This site on a polyketide cyclase poses a problem of mixed chemistry. Tryptophans, prolines and glycines offer largely nonpolar surfaces, while acidic side chains and exposed backbone nearby need either polar partners or water. A binder has to cover the former without stranding the latter.

Target sequence: MSDIKEIANSFFEDCEVGKGWEVCKNYCLEDASFSSHAAPLLKTSTIEGYADWMQGVCSILPDCSYEIKSVTVDEDSKQVSFFAVFSGTHTEEGGPVPPTGLKGSVDYVYALEFSEDKIKHLTKIWNPHYFNKQIGWE

Starting minibinder sequence: SEFEREVRGLSLEGRRERAREVLRDLRAAFREFYIYSYNNPLGGDDAEWERLSQEMKDAARLANQAARLAQ

Computed backbone of the complex, before any changes:
């Protein structure tokens, strides 16, 4: 039986440093879905769209990094959830304002649901305003 | 692809310059997407969301291709 925890860790590592959909699609169903109630991602409905967005974020915050605080596996529902921290510094053009040089960190939850050995859905739960205030976007 | 053929025909320095150009395009696409999302947090025009999303997708793909070919 495939280890969905190991697959989830690999997807998390690649996606959350902005490697993009061309790398991340290998872990996912072609039409893998995404949801987040955070305003910047409210209209993003696919993991492809989310991976594109994360690639954009990391191009503007090139020191982007994460710290995983915990990983929880629910074998019955085929879900792997992360509690993590994302960090980055606004040093590049491309944000809503010129580079601020400010660093921010934000807690988030990242819930992956699997169909066999492929990711079929990602839910991301976070507070974008908290992060944006730290890096001077709000 | 035509883009890959173009880039493979460049010197290493030329590939690196092309990679920097497409990275700037990705940043510009992200900026437009982000500003729209900030100004339209609960709505906006579905056609505009689709346009912005497609621009980000296109730029992200080229940026990855160019970066790999410039290594």
């Amino acid at each position: 039986m495939s280890d969905i925890k190991e697959i989830a860790n690999s997807f998390f590592e690649d996606c959350e440093v902005g490697k993009g959909w061309e790398v991340c699609k290998n872990y996912c169903l072609e039409d893998a879905s995404f949801s987040s109630h955070a305003a910047p991602l409210l209209k993003t409905s696919t993991i492809e769209g989310y991976a594109d967005w994360m690639q954009g974020v990391c191009s503007i915050l090139p020191d982007c990094s994460y710290e995983i605080k915990s990983v929880t596996v629910d074998e019955d529902s085929k879900q792997v959830s992360f509690f993590a921290v994302f960090s980055g510094t606004h040093t590049e053009e491309g944000g809503p304002v010129p580079p601020t040089g400010l660093k921010g960190s934000v807690d988030y939850v990242y819930a992956l649901e699997f169909s066999e050995d492929k990711i079929k859905h990602l839910t991301k739960i976070w507070n974008p305003h908290y992060f944006n205030k730290q890096i001077g976007w709000e | 692809s035509e883009f890959e053929r173009e880039v493979r025909g460049l010197s290493l320095e030329g590939r690196r310059e092309r990679a920097r150009e497409v990275l700037r395009d990705l940043r510009a696409a992200f900026r437009e997407f982000y500003i729209y999302s900030y100004n339209n947090p609960l709505g906006g025009d579905d056609a505009e969301w689709e346009r912005l999303s497609q621009e980000m997708k296109d730029a992200a793909r080229l940026a990855n291709q160019a970066a790999r070919l410039a290594q």

The 71-residue minibinder meets the site with its second and third helices, joined by a loop. All structures and binding changes here are computed predictions, not laboratory measurements. Each candidate carries mutations in the binder and is compared with the parent, the best design up to that point.

## Candidate 1: position 57

Lys57→Arg is predicted to weaken binding sharply. In the parent, this third-helix lysine lies against the target's Glu48 and forms a salt bridge with it. Arginine keeps the charge, yet the model cannot place the mutant reliably. The broader guanidinium group may fit poorly, but there are no new contacts to confirm that.

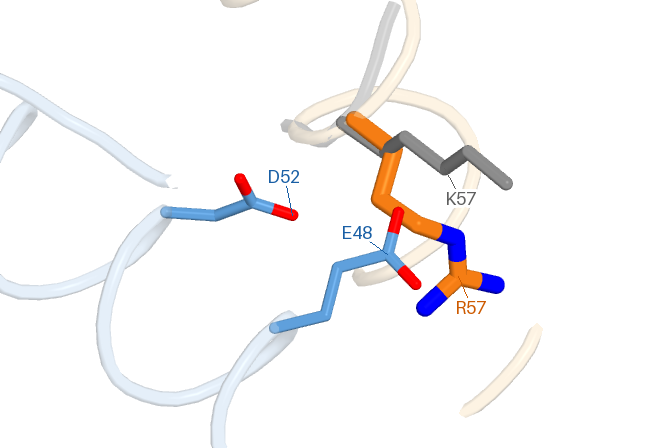
Lys57→Arg overlaid on the parent's pose near Glu48 and Asp52, with the old side chain gray, the new one orange and target residues blue. Dashes in these pictures mark polar contacts in a single prediction; the text counts only contacts that most of the models share.

## Candidate 2: positions 27 and 42

Arg27→Glu + Leu42→Phe is strongly disfavored by the calculation. Arg27, on the second helix, pairs with target Glu92, rests against Glu93 and hydrogen-bonds to the Ser59 backbone; the binder's loop residue Leu42 only grazes the target's own Leu42. No dependable complex emerges. Putting an acid beside glutamates is the obvious suspect, although the phenylalanine could contribute. The parent stays.

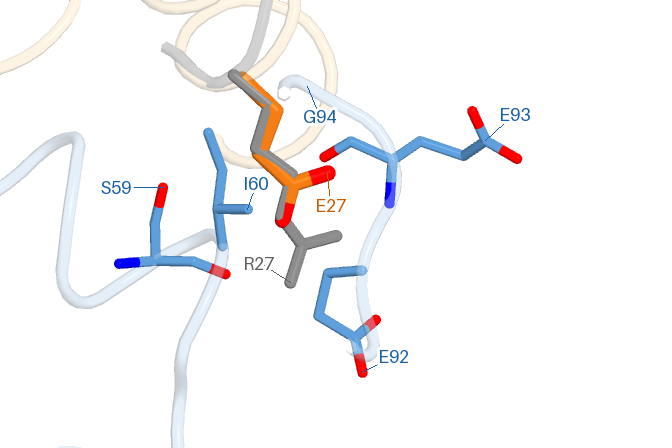
Arg27→Glu overlaid on the parent's pose near target Ser59, Glu92 and Glu93.

## Candidate 3: positions 57 and 60

Lys57→Ser + Ala60→Val is expected to reduce affinity. Serine gives up the salt bridge to target Glu48 and hardly reaches it. Ala60 made a backbone hydrogen bond to target Gln55, whereas valine packs against both Gln55 and Asp52. Elsewhere, binder Arg68 picks up target Glu22, but binder Leu26 loses its packing. The missing lysine plausibly outweighs the gains, though this pair cannot separate the effects.

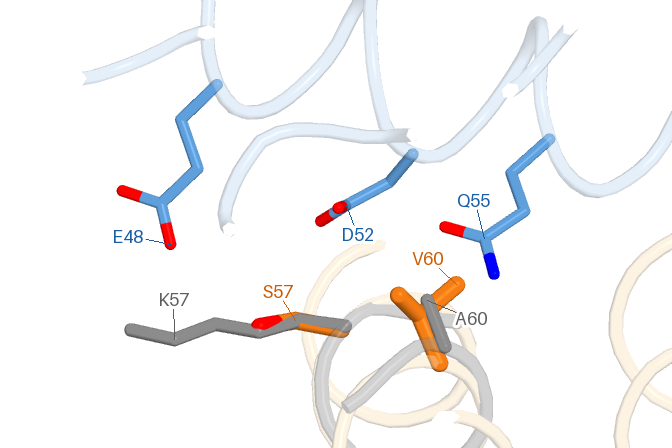
Lys57→Ser + Ala60→Val with target Glu48, Asp52 and Gln55.

## Candidate 4: position 63

Ala63→Tyr is predicted to be neutral and is not kept. Despite its size, the tyrosine merely brushes target Gln55, as alanine did, and contacts elsewhere are both gained and lost. This third-helix position appears to lie at the rim, where a ring has room but little to do.

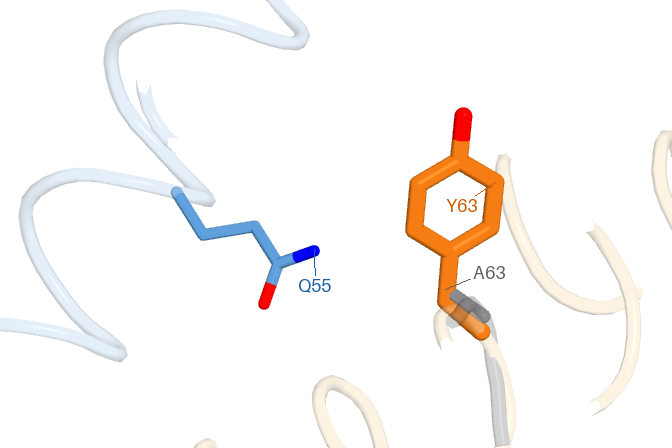
Ala63→Tyr beside target Gln55.

## Candidate 5: positions 34 and 41

Tyr34→Glu + Pro41→Ile is far inferior by the score. Tyr34, on the second helix, packs against target Pro96 and Trp137 and hydrogen-bonds to Asn132, while Pro41 in the loop skims target Ala39 and Leu42. The mutant's placement is too uncertain to interpret. Burying a carboxylate against nonpolar rings would be costly, but the loop mutation may share the blame.

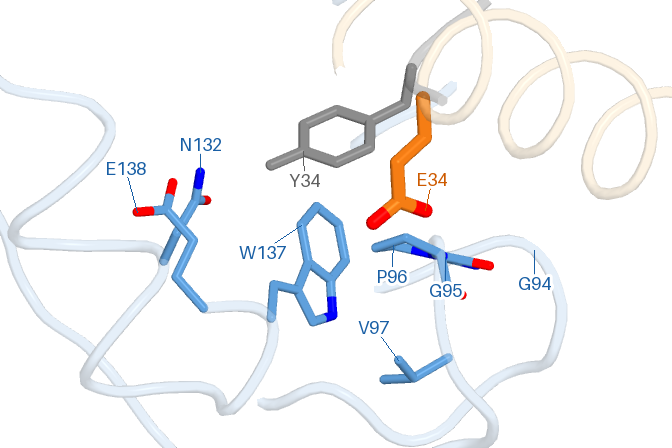
Tyr34→Glu overlaid on the parent's pose near target Pro96, Asn132 and Trp137.

## Candidate 6: positions 30 and 46

Phe30→Leu + Asp46→Gln is expected to reduce affinity severely, with no trustworthy docking. The parent's Phe30, on the second helix, sits among target Trp53, Gly56, Val57, Ile60 and Trp137. Asp46, on the third, forms a salt bridge with target Lys43. Leucine offers less surface and glutamine has no charge, so either could be responsible.

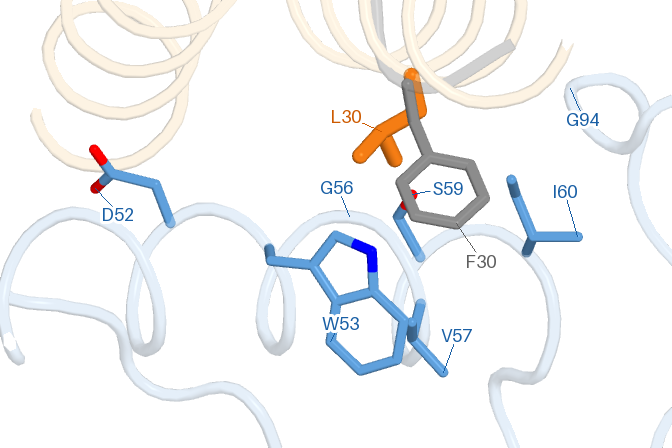
Phe30→Leu overlaid on the parent's pose near target Trp53, Gly56, Val57 and Ile60.

## Candidate 7: position 26

Leu26→Phe is predicted to strengthen binding, and it becomes the parent. Both side chains reach from the second helix to target Gln55 and Gly56. Glycine leaves the target helix's backbone exposed, and a flat ring probably covers it better than branched leucine does. Binder Tyr34 also gains packing on target Pro40 and Trp53, and binder Ser37 a hydrogen bond to the Pro40 backbone. Some contacts lapse, including binder Phe30 against target Trp137.

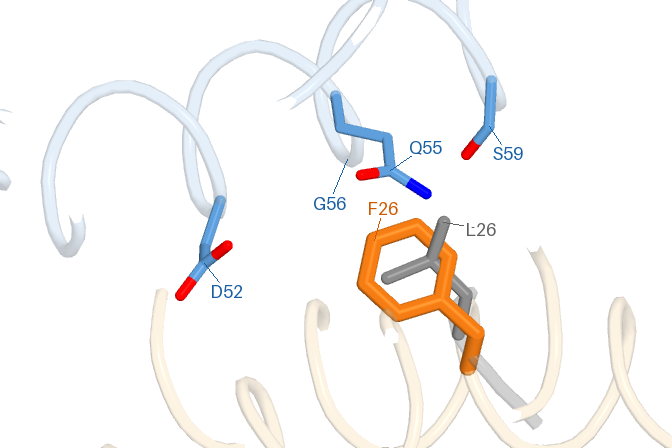
Leu26→Phe with target Gln55, Gly56 and Ser59.

## Candidate 8: position 30

Phe30→Gln is predicted to be highly deleterious. Glutamine hydrogen-bonds to the backbone of target Gly56 and touches Ile60 and Gly94, but abandons Trp53 and Val57. The binder's Phe26 loses its packing too. This single mutation suggests that a hydrogen bond is poor compensation for leaving the hydrophobic patch uncovered.

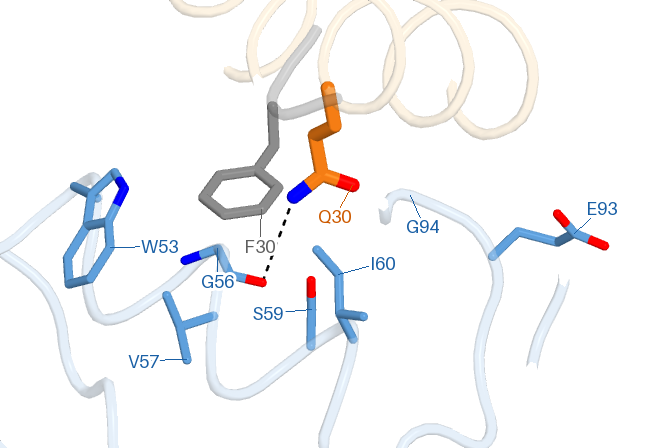
Phe30→Gln with target Trp53, Gly56, Val57, Ile60 and Gly94.

## Candidate 9: position 34

The calculation heavily disfavors Tyr34→Arg. Arginine preserves the hydrogen bond to target Asn132 and the contact with Trp137, but loses Pro40, Trp53 and Pro96. The binder shifts, and its Tyr38 comes away from target Ala39 and Pro40. Since the hydrogen bond survives, I infer that tyrosine's value lies mainly in its ring.

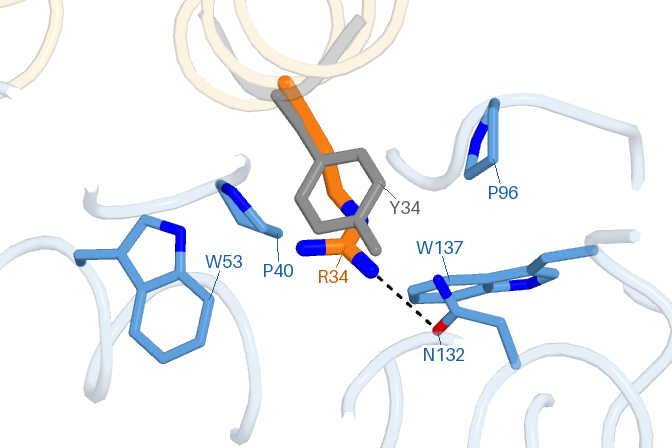
Tyr34→Arg with target Pro40, Trp53, Pro96, Asn132 and Trp137.

## Candidate 10: position 37

Ser37→Tyr is predicted to weaken binding greatly. Serine, late in the second helix, nestles against target Pro40 and hydrogen-bonds to its backbone. Tyrosine touches Pro40 and Lys43 but lacks that bond. Binder Tyr34 meanwhile loses target Trp53, and binder Tyr38 loses Ala39 and Pro40, as though the added bulk props the helix away.

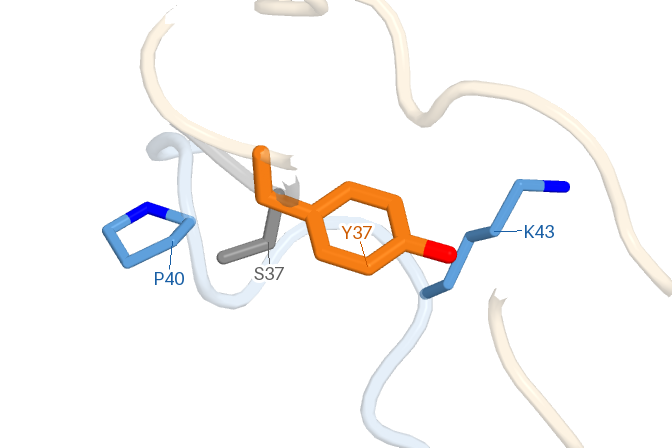
Ser37→Tyr with target Pro40 and Lys43.

## Candidate 11: positions 30 and 42

Phe30→Leu + Leu42→Ala is much inferior by the score and yields no credible complex. It shrinks both the residue covering the target's Trp53 patch and the loop residue resting on target Leu42. Leu30 has now fared badly with different companions, which casts suspicion on it without isolating it.

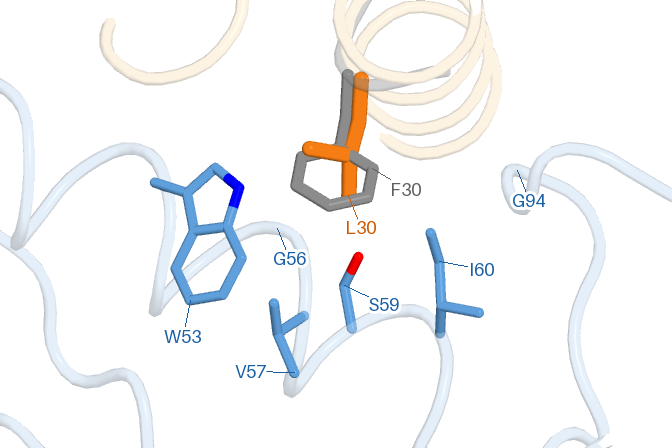
Phe30→Leu overlaid on the parent's pose near target Trp53, Val57 and Ile60.

## Candidate 12: positions 30 and 31

Phe30→Met + Arg31→Phe is expected to reduce affinity drastically. Again, the model finds no convincing arrangement. Flexible methionine may not reproduce the ring's fit against target Trp53 and Val57. Arg31 lies along target Gly94 and Gly95 and hydrogen-bonds to the Gly95 backbone, which a phenyl ring cannot do. Either loss could matter.

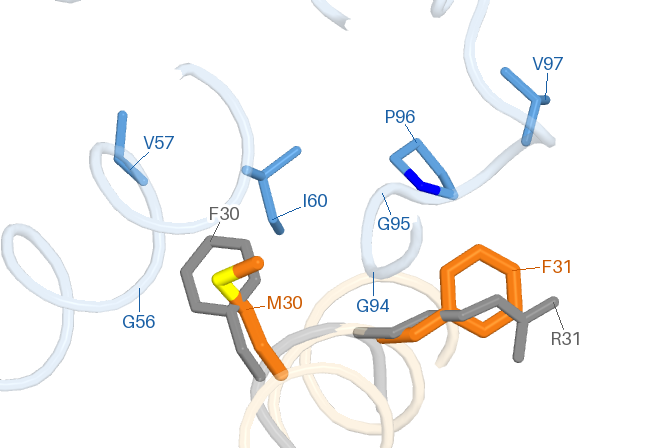
Phe30→Met + Arg31→Phe overlaid on the parent's pose near target Val57, Ile60, Gly94 and Gly95.

## Candidate 13: position 38

Tyr38→Phe leaves predicted binding about the same, so tyrosine stays. At the end of the second helix, the ring still meets target Ala39, Pro40 and Glu138, and trades Pro128 for His129. The hydrogen bond to Glu138 disappears at no evident cost, perhaps because water serves that carboxylate equally well.

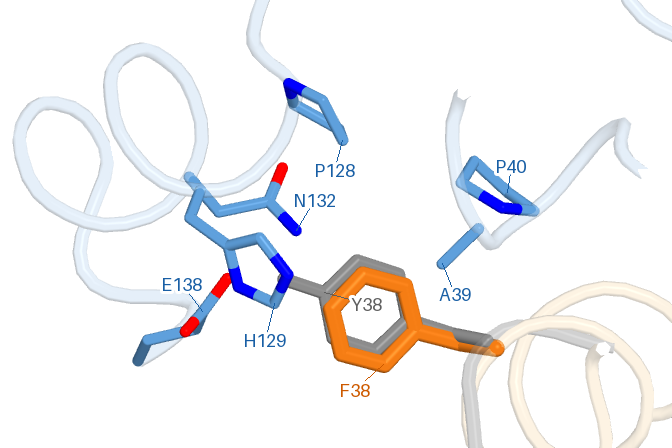
Tyr38→Phe with target Ala39, Pro40, Pro128, His129 and Glu138.

## Candidate 14: positions 55 and 63

Glu55→Ala + Ala63→Tyr is favored by the calculation, and both mutations pass into the parent. The contacts do not explain why. Binder position 55, on the third helix, has no consistent partner before or after, and Tyr63 only skims target Gln55. Alanine might stabilize the helix or ease repulsion from an acidic target. However, Tyr63 alone was neutral in a different parent, so the credit remains with the pair.

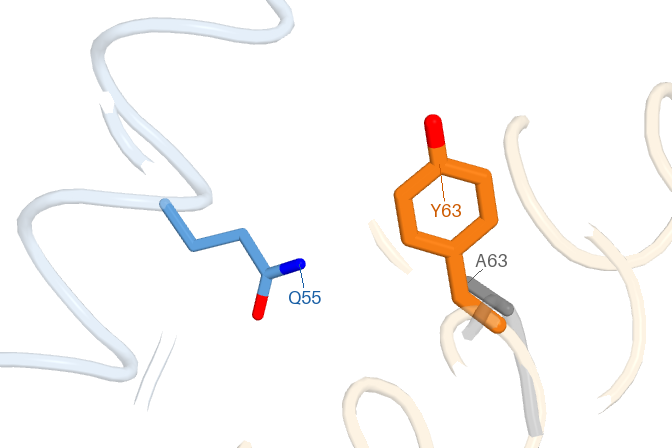
Ala63→Tyr in this candidate, beside target Gln55.

## Candidate 15: positions 13 and 58

Glu13→Ser + Asp58→Glu is predicted to be deleterious. Neither position, on the second and third helices respectively, holds a lasting target contact in either design. Even so, binder Tyr38 loses target Pro128, and the binder's loop loses its packing on target Leu42. The effect seems indirect, and its cause is unclear.

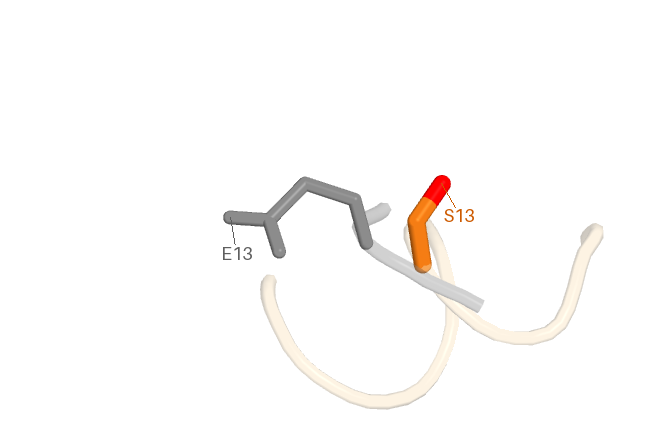
Glu13→Ser, with no target residue near enough to draw.

## Candidate 16: positions 41 and 60

Pro41→Gly + Ala60→Val is expected to enhance affinity and becomes the parent. Glycine gives up proline's packing on target Ala39 and Leu42, though it may let the loop relax. Valine turns glancing contacts with target Asp52 and Gln55 into proper packing. Binder Arg68 gains a salt bridge to target Glu22, while binder Ser37 loses its hydrogen bond. Val60 packed similarly in candidate 3, hinting that Ser57 was the liability there, but neither pair isolates valine's contribution.

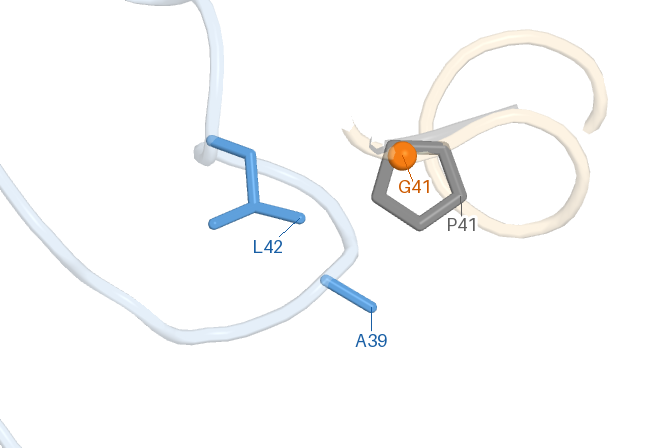
Pro41→Gly with target Ala39 and Leu42.

## Candidate 17: positions 37 and 68

Ser37→Tyr + Arg68→Ser is far inferior by the score. Ser68, near the end of the third helix, forfeits the salt bridge to target Glu22. Tyr37 touches target Ala39 as well as Pro40, but binder Tyr38 loses both, along with Pro128. That echoes Tyr37's effect on its own, so crowding is a likely cause and the salt bridge's worth stays unresolved.

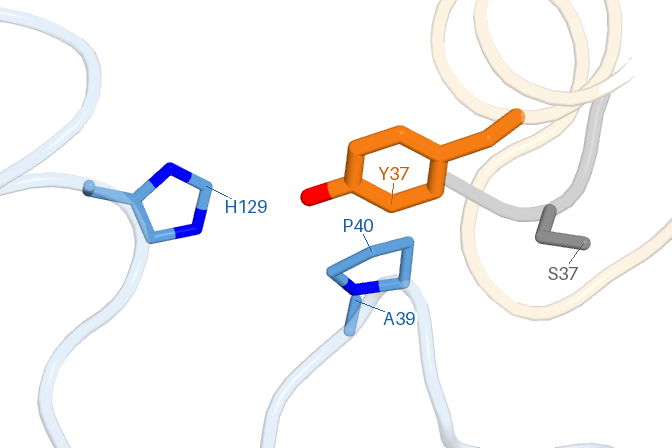
Ser37→Tyr with target Ala39, Pro40 and His129.

## Candidate 18: positions 30 and 42

Phe30→Trp + Leu42→Tyr is predicted to be neutral and is not adopted. Tryptophan retains phenylalanine's partners, reaches target Trp137 and hydrogen-bonds to the Trp53 backbone. Tyr42 rests on target Leu42 as leucine did. Position 30 thus seems to accept a larger aromatic ring, although the extra contacts bring no net gain in this pair.

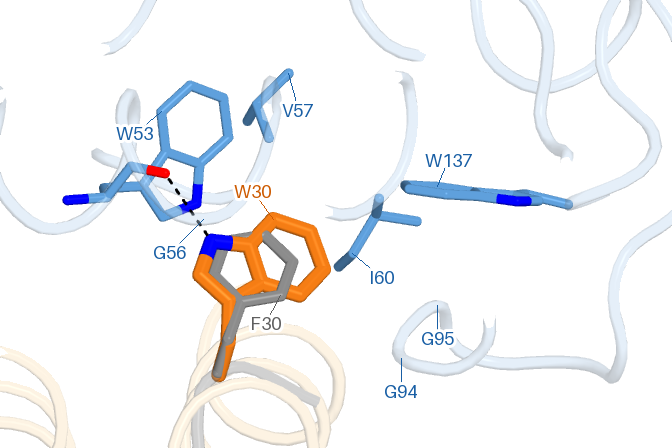
Phe30→Trp with target Trp53, Gly56, Val57, Ile60 and Trp137.

## What the target wants

The best design is candidate 16, carrying Leu26→Phe + Pro41→Gly + Glu55→Ala + Ala60→Val + Ala63→Tyr. It is far superior to the start by the score, and its interface is modelled with confidence.

Final minibinder sequence: SEFEREVRGLSLEGRRERAREVLRDFRAAFREFYIYSYNNGLGGDDAEWERLSQAMKDAVRLYNQAARLAQ

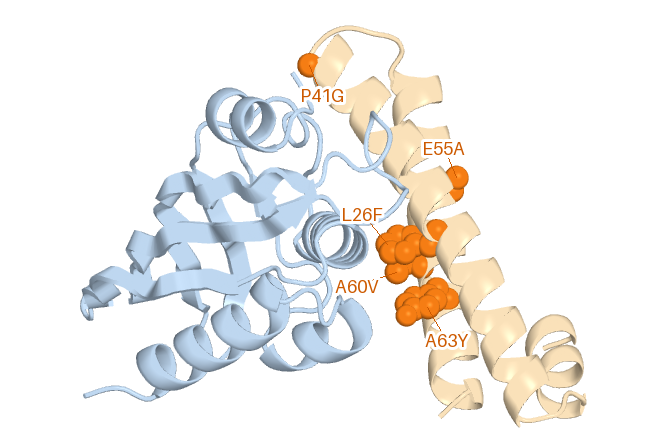
The final complex, with the target pale blue, the binder pale orange and side chains that differ from the start as orange spheres.

Above all, the predictions favor aromatic rings along the binder's second helix. Phe26 covers target Gln55 and Gly56; Phe30, or possibly tryptophan, covers Trp53, Val57 and Ile60; and Tyr34 packs among Pro40, Trp53, Pro96 and Trp137. Position 38 does equally well with tyrosine or phenylalanine, while its neighbor at 37 is best kept small against target Pro40.

Around this core, the favored design matches the target's polar groups: binder Arg27 with Glu92, Arg31 with the Gly95 backbone, Asp46 with Lys43, Lys57 with Glu48 and Arg68 with Glu22. Of these, only Lys57 was mutated alone, and even arginine is disfavored there. Val60 against target Asp52 and Gln55 is favored together with Gly41, as is Ala55 together with Tyr63.

The calculations argue most clearly against glutamine at binder position 30, arginine at 34 and tyrosine at 37. With less certainty, they also discourage leucine or methionine at 30 and an acid at 27 or 34. In these models, keeping the aromatic core seated appears to matter more than any hydrogen bond added or preserved around it.